The target is a YozE SAM-like domain-containing protein. Its site is a helical surface of mixed nonpolar, polar and charged side chains, which an 80-residue minibinder covers with two helices and the loop between them.

Target sequence: MNWYKIWKNQVEAYLGYKPTDEELLDAMYEDGLNPKVAAQEYAEWMKVEKNLEATKNFHENNKKAVDAKGHR

Starting binder sequence: SIKVKIIISLLQEAVALLRKLASKPMSAVAKKWALSILQQLIDLTEDIAKEVNEEDLRKLIEIHRKFKEIKEYVKRKPVN

Here is the predicted structure of the unmutated complex.
């Protein structure tokens, strides 16, 4: 039985959804975090990552609107 | 604009979250991941700052400084 897979399934159970950021999961497993703590920290880091992605999307849309109006 | 105010709110929340997360012990892999996120946020803040009014620019300068401080703190943390 793959101990990482067992640990990851427990993290998924605590989160209530399937975690997909394998690089972050690997870091947490290497740090020896129990699955409950790992789920808590994963959710916090995903919020940062979602804020980054939302900021990129808003900026790109705003940049296109400015370009359309101001390239004169 | 409304989009810029939303962006500033998101960045301020990101500063708070990153401070909390950076205060915790990190492995080498976690540090690499966090520094990548921080560098992307720094670069993005610089780009946004080019296109805003003076009030929003003042807020973005402060946010940019805070991200850089967190980045330096993370860089100097011992590896777990």
């Amino acid at each position: 039985m793959n101990w990482y897979k067992i640990w990851k399934n427990q993290v998924e159970a605590y989160l209530g959804y399937k975690p997909t950021d394998e690089e972050l999961l690997d870091a947490m497993y290497e740090d020896g975090l129990n699955p409950k703590v790992a789920a808590q920290e994963y959710a916090e880091w995903m919020k940062v990552e979602k804020n980054l992605e939302a900021t990129k999307n808003f900026h790109e849309n705003n940049k296109k609107a400015v370009d359309a109006k101001g390239h004169r | 604009s409304i989009k810029v105010k939303i962006i500033i709110s998101l960045l301020q929340e990101a500063v708070a979250l990153l401070r909390k997360l950076a205060s915790k012990p990190m492995s080498a892999v976690a540090k690499k991941w966090a520094l990548s996120i921080l560098q992307q946020l720094i670069d993005l803040t610089e780009d946004i700052a080019k296109e805003v009014n003076e009030e929003d620019l003042r807020k973005l300068i402060e946010i940019h400084r805070k991200f850089k401080e967190i980045k330096e703190y993370v860089k100097r943390k011992p590896v777990n």

All structures and binding effects described here are computed, not measured. Mutations are always in the binder, and each candidate is built on and compared with the baseline, the best design so far.

The first candidate carries A14N, in helix 1, where alanine only grazes target N51. The predicted verdict is a greatly improved binder. Asparagine rests against target V48 and N51, hydrogen-bonding to N51 and to the V48 backbone. It probably fills an underused space while satisfying its own polar groups. A14N enters the baseline.

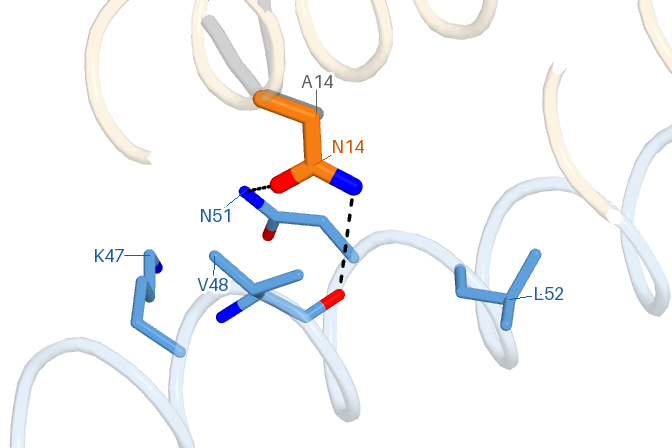
A14N beside target V48 and N51, with the old side chain gray, the new one orange and target residues blue. In every panel, a dashed line is a polar contact in that particular model; the discussion ignores those that don't recur across predictions.

L10E+N14A+K20L alters three helix 1 residues: L10 lies on target N51, A54 and F58, N14 bonds to V48 and N51, and K20 pairs with E44. Against the baseline, modelled binding is weaker. Glutamate leaves target A54 and F58, alanine forfeits both hydrogen bonds, and leucine cannot keep the salt bridge. Any of these losses may contribute.

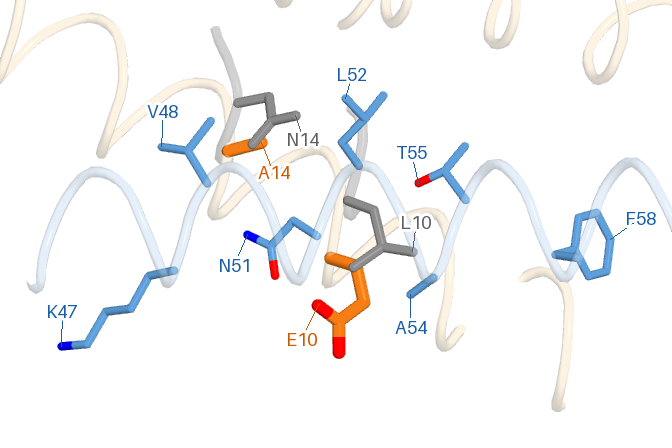
L10E and N14A with target V48, N51, A54 and F58.

L44V shortens a helix 2 leucine that meets target T55, K56 and H59. The mutation leaves the predicted association essentially unaltered. Valine reaches only T55, suggesting that the other two contacts add little. The baseline keeps leucine.

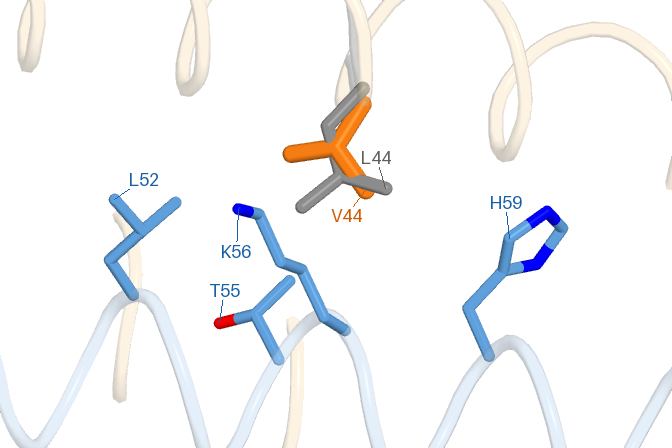
L44V with target T55, K56 and H59.

D47E lengthens a helix 2 aspartate that hydrogen-bonds to target H59. This candidate is expected to bind about as well as the baseline. Glutamate merely brushes target H59 and K63, so the bond appears dispensable, perhaps because water can replace it.

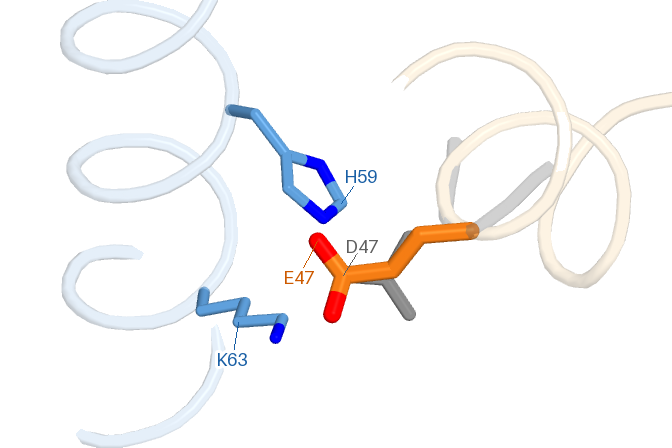
D47E with target H59 and K63.

L21V changes a helix 1 leucine lying against target E41, E44 and W45. The computed strength of binding shrinks. Valine retains only W45, and in the binder's loop K24 loses target E41 while M26 loses W45. The shorter, β-branched side chain probably cannot span this patch.

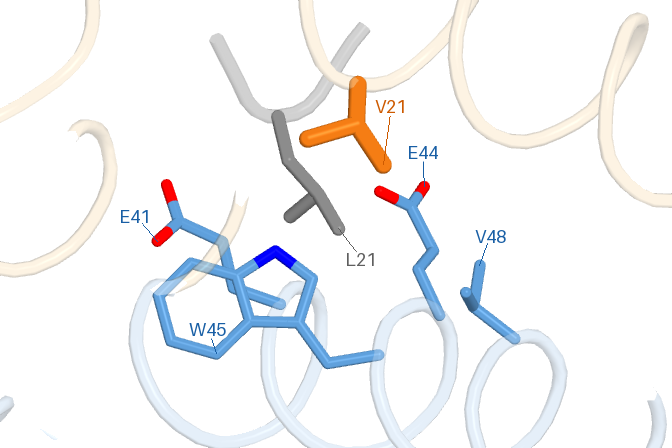
L21V with target E41, E44 and W45.

In E13L+L18Q+I37L, the original E13 hydrogen-bonds to target N51, while L18 and I37 approach target W45 and V48 from helices 1 and 2. Under these mutations, predicted affinity goes down sharply. L13 settles on target V48 and N51, L37 keeps W45, Q18 finds no lasting partner, and the binder shifts on the target. Placing an amide at a nonpolar patch is a plausible cause, though the lost hydrogen bond may also matter.

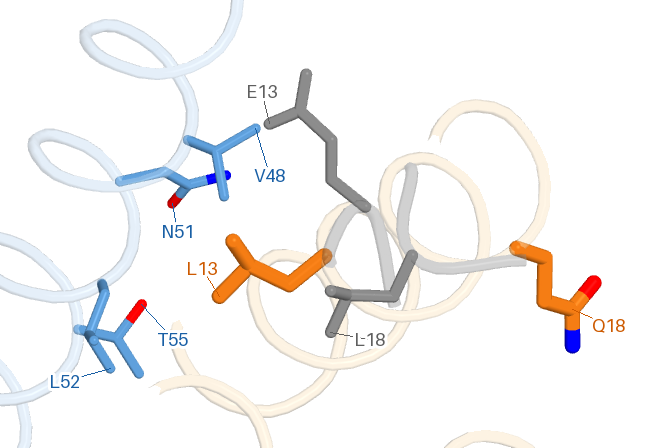
E13L and L18Q near target V48 and N51, with the old binder superimposed on the new pose.

The next candidate is K3M+I7M+E51N. In helix 1, K3 skims target F58, N61 and N62 and I7 lies on F58 and H59; the loop residue E51 is marginally in contact with target H59, N62 and K63. The computed verdict is an improved binder. M3 sits more firmly on the same three residues, M7 adds target T55, and the binder's N51 just reaches target V66. Flexible, nonpolar methionines may fit well around the F58 ring, but this comparison cannot apportion credit. All three mutations are carried forward.

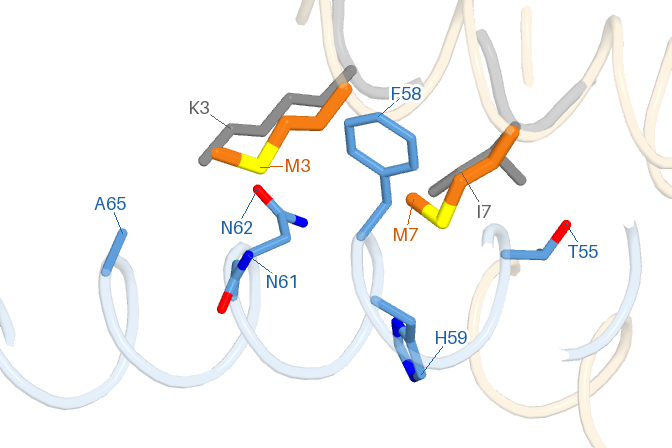
I7M and K3M with target T55, F58, H59 and N62.

Q40T replaces a helix 2 glutamine that touches target L52 and hydrogen-bonds to K56. Against the baseline, predicted binding is equivalent. Threonine keeps L52 and gives up the bond, which is probably worth little with a flexible lysine as partner.

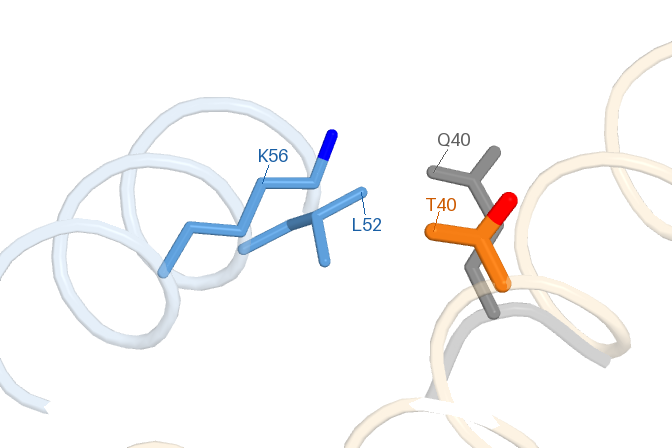
Q40T with target L52 and K56.

I37L alone exchanges the helix 2 isoleucine on target W45 for its isomer. The modelled association does not change appreciably. Leucine covers the same ring, which points to E13L, L18Q or both as the source of the earlier decline, although the baseline has since changed.

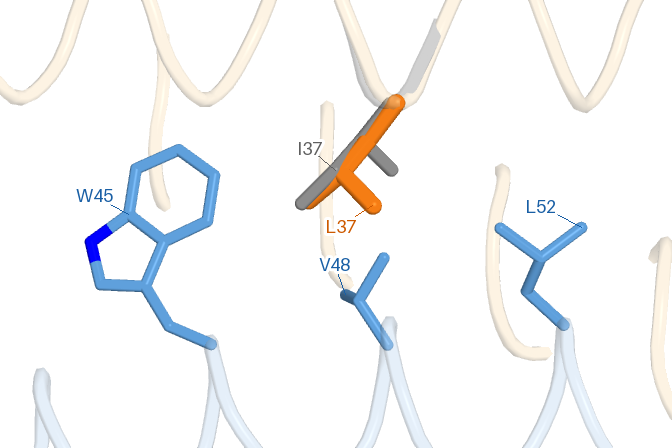
I37L with target W45, V48 and L52.

D47H removes an aspartate that, in this baseline, bonds to target H59 and forms a salt bridge with K63. The candidate is predicted to bind about as avidly as the baseline. Histidine keeps only a faint contact with H59, again suggesting that the polar links here contribute little.

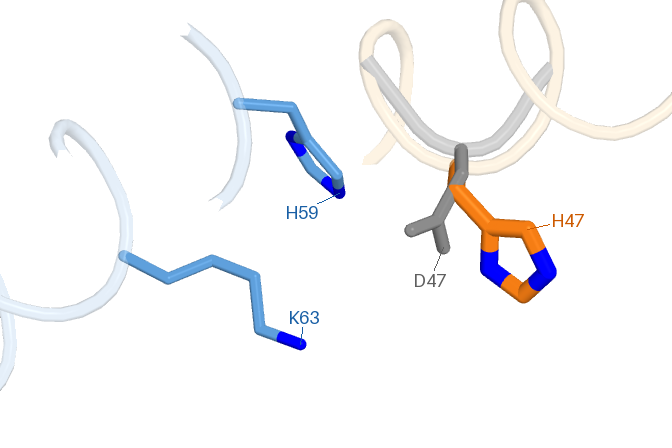
D47H with target H59 and K63.

L10I+L17E+L44N replaces three leucines: L10 on target N51, A54 and F58, L17 on E44, K47 and V48, and L44 on T55, K56 and H59. Predicted binding strength shrinks greatly. I10 trades target A54 for T55, E17 pairs with target K47 but leaves E44 and V48, and N44 touches target L52 and bonds to T55. The new polar links probably fail to repay the lost nonpolar packing and the cost of shedding water, though no single mutation can be blamed.

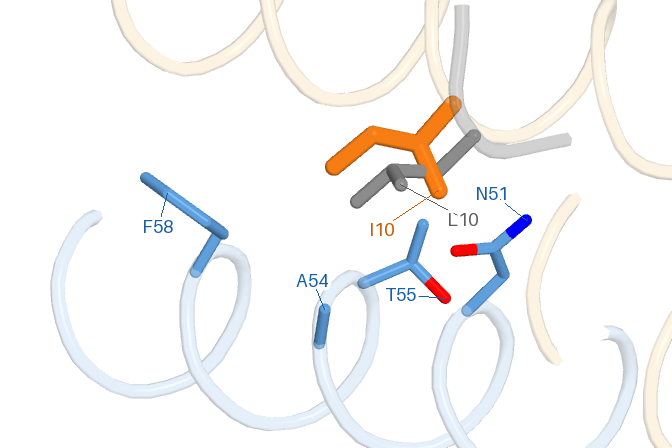
L10I with target N51, A54, T55 and F58.

M3K restores lysine where methionine lies along target F58, N61 and N62. Computed affinity holds steady. Lysine still meets F58 and N62, presumably through its hydrocarbon stem. The earlier gain therefore seems to owe more to I7M or E51N, with the contacts favoring I7M. M3 stays in the baseline.

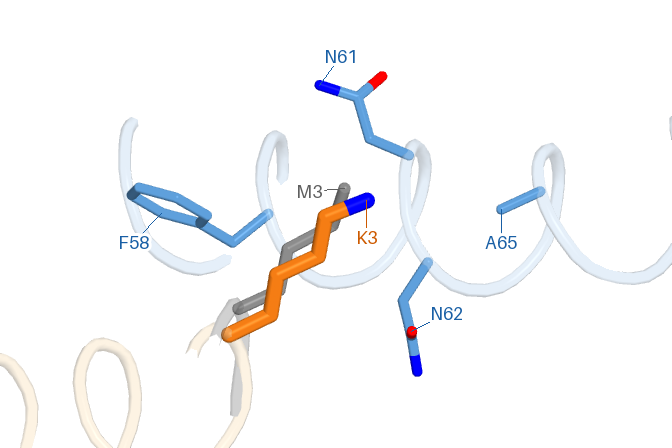
M3K with target F58, N61 and N62.

L21V is now made in the methionine-bearing baseline, where leucine still spans target E41, E44 and W45. The predicted verdict is an impaired binder. Valine scarcely reaches E44 and W45, and binder L18 and M26 both lose W45. New contacts from binder A30 and W33 apparently do not compensate, so L21 may help seat its neighbors as well.

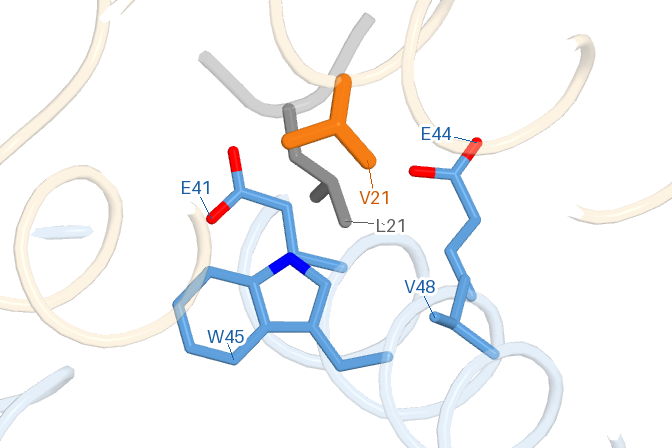
L21V with target E41, E44, W45 and V48.

S1V+N14S+S27K changes the asparagine bonded to target V48 and N51 along with two loop serines, S1 lightly touching target N62 and S27 lightly touching A27 and D31. Against the baseline, modelled binding is far weaker. V1 has no stable contact, K27 bonds to the backbone of target D31, and S14 loses both hydrogen bonds. Given the effect of A14N alone, serine's short reach is the likeliest cause.

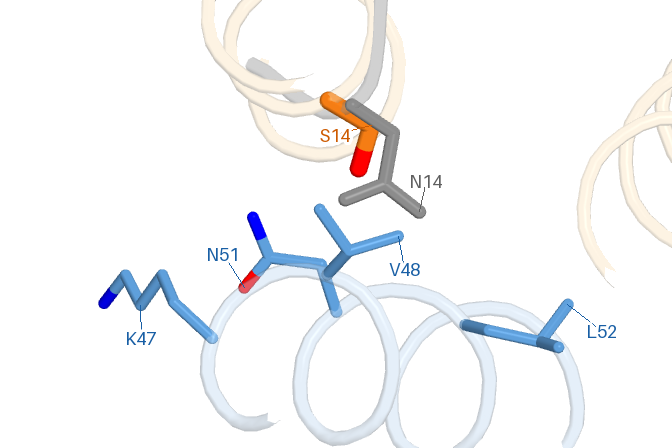
N14S with target V48 and N51.

W33L substitutes leucine for a helix 2 tryptophan resting on target L24 and W45. The mutation strengthens the predicted association. Leucine keeps W45, and binder V29 takes up target L24, while binder L18 loses W45. A smaller side chain may fit more comfortably, but the contacts do not clearly explain the gain. W33L joins the baseline.

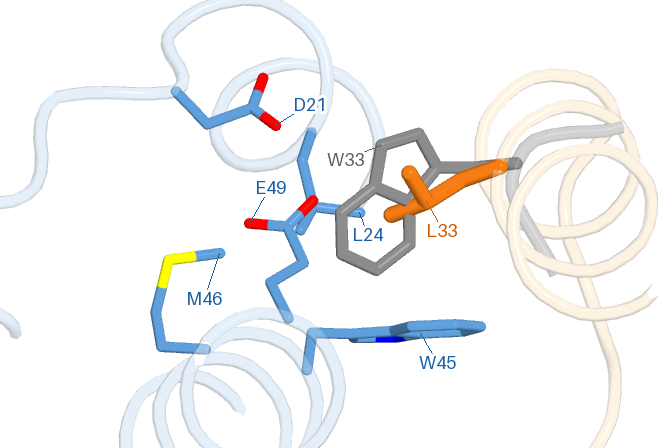
W33L with target L24, W45 and M46.

L17M+K20Y+L21H alters three helix 1 residues around target E44: L17 also touches K47 and V48, K20 supplies a salt bridge, and L21 also touches W45. This candidate is expected to bind less avidly than the baseline. M17 moves from target E44 toward N51, Y20 loses the salt bridge, and H21 keeps leucine's partners with a more polar ring. Binder N14 also loses its bond to target N51, so several causes are possible.

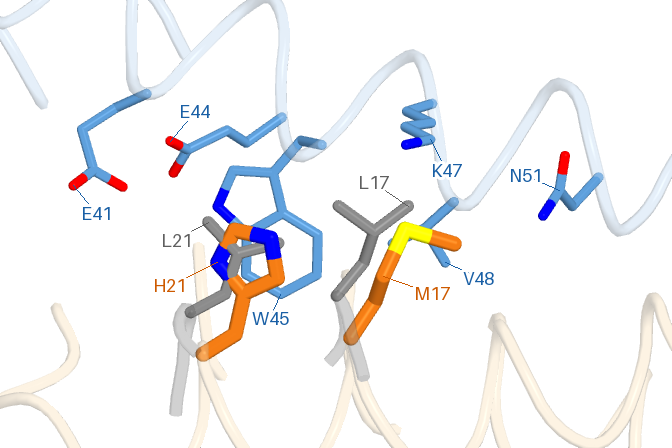
L17M and L21H with target E44, W45, K47, V48 and N51.

In L21A+V29R+N80L, the original L21 covers target E44 and W45, V29 in helix 2 meets target E23, L24 and A27, and the terminal N80 grazes target D31. Predicted affinity goes down. A21 keeps only W45, R29 leaves A27 and forms salt bridges with target D21 and E23, and L80 stays peripheral. Shortening residue 21 is a likely cause, as with L21V, although the other mutations may contribute.

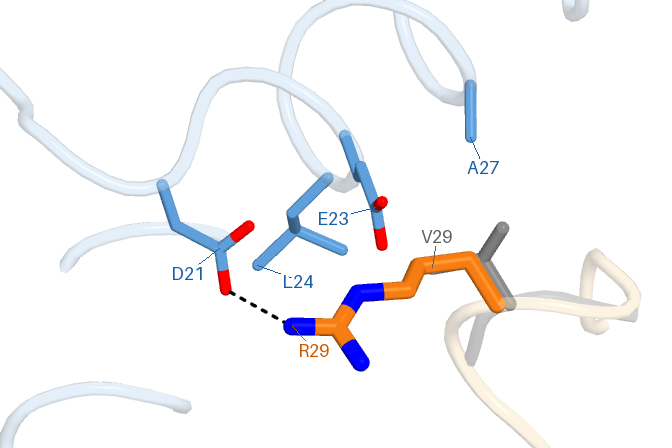
V29R with target D21, E23, L24 and A27.

The best design overall carries K3M+I7M+A14N+W33L+E51N. Its interface is modelled with confidence, and it is predicted to bind far better than the starting binder.

Final binder sequence: SIMVKIMISLLQENVALLRKLASKPMSAVAKKLALSILQQLIDLTEDIAKNVNEEDLRKLIEIHRKFKEIKEYVKRKPVN

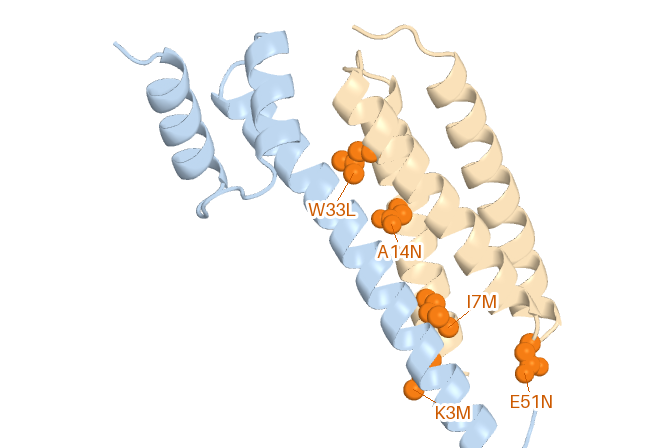
The final complex, with the target pale blue, the binder pale orange and side chains that differ from the start as orange spheres.

The predictions favor a largely nonpolar binder face surrounding one well-placed polar residue, asparagine 14, which bonds to target N51 and the V48 backbone. Leucine is preferred at binder position 21, against target E44 and W45, and leucine outperforms tryptophan at 33, also on W45. Evidence from combined mutations supports methionine at 7 and leucine at 10 beside target F58, leucines at 17 and 18 over target V48, and lysine at 20 opposite target E44.

There is latitude elsewhere in the binder: position 3 accepts lysine, 37 leucine, 40 threonine, 44 valine, and 47 glutamate or histidine. The predictions argue against shortening residue 14 or 21, and against exchanging the interface leucines for polar or charged side chains, even where a new hydrogen bond or salt bridge forms.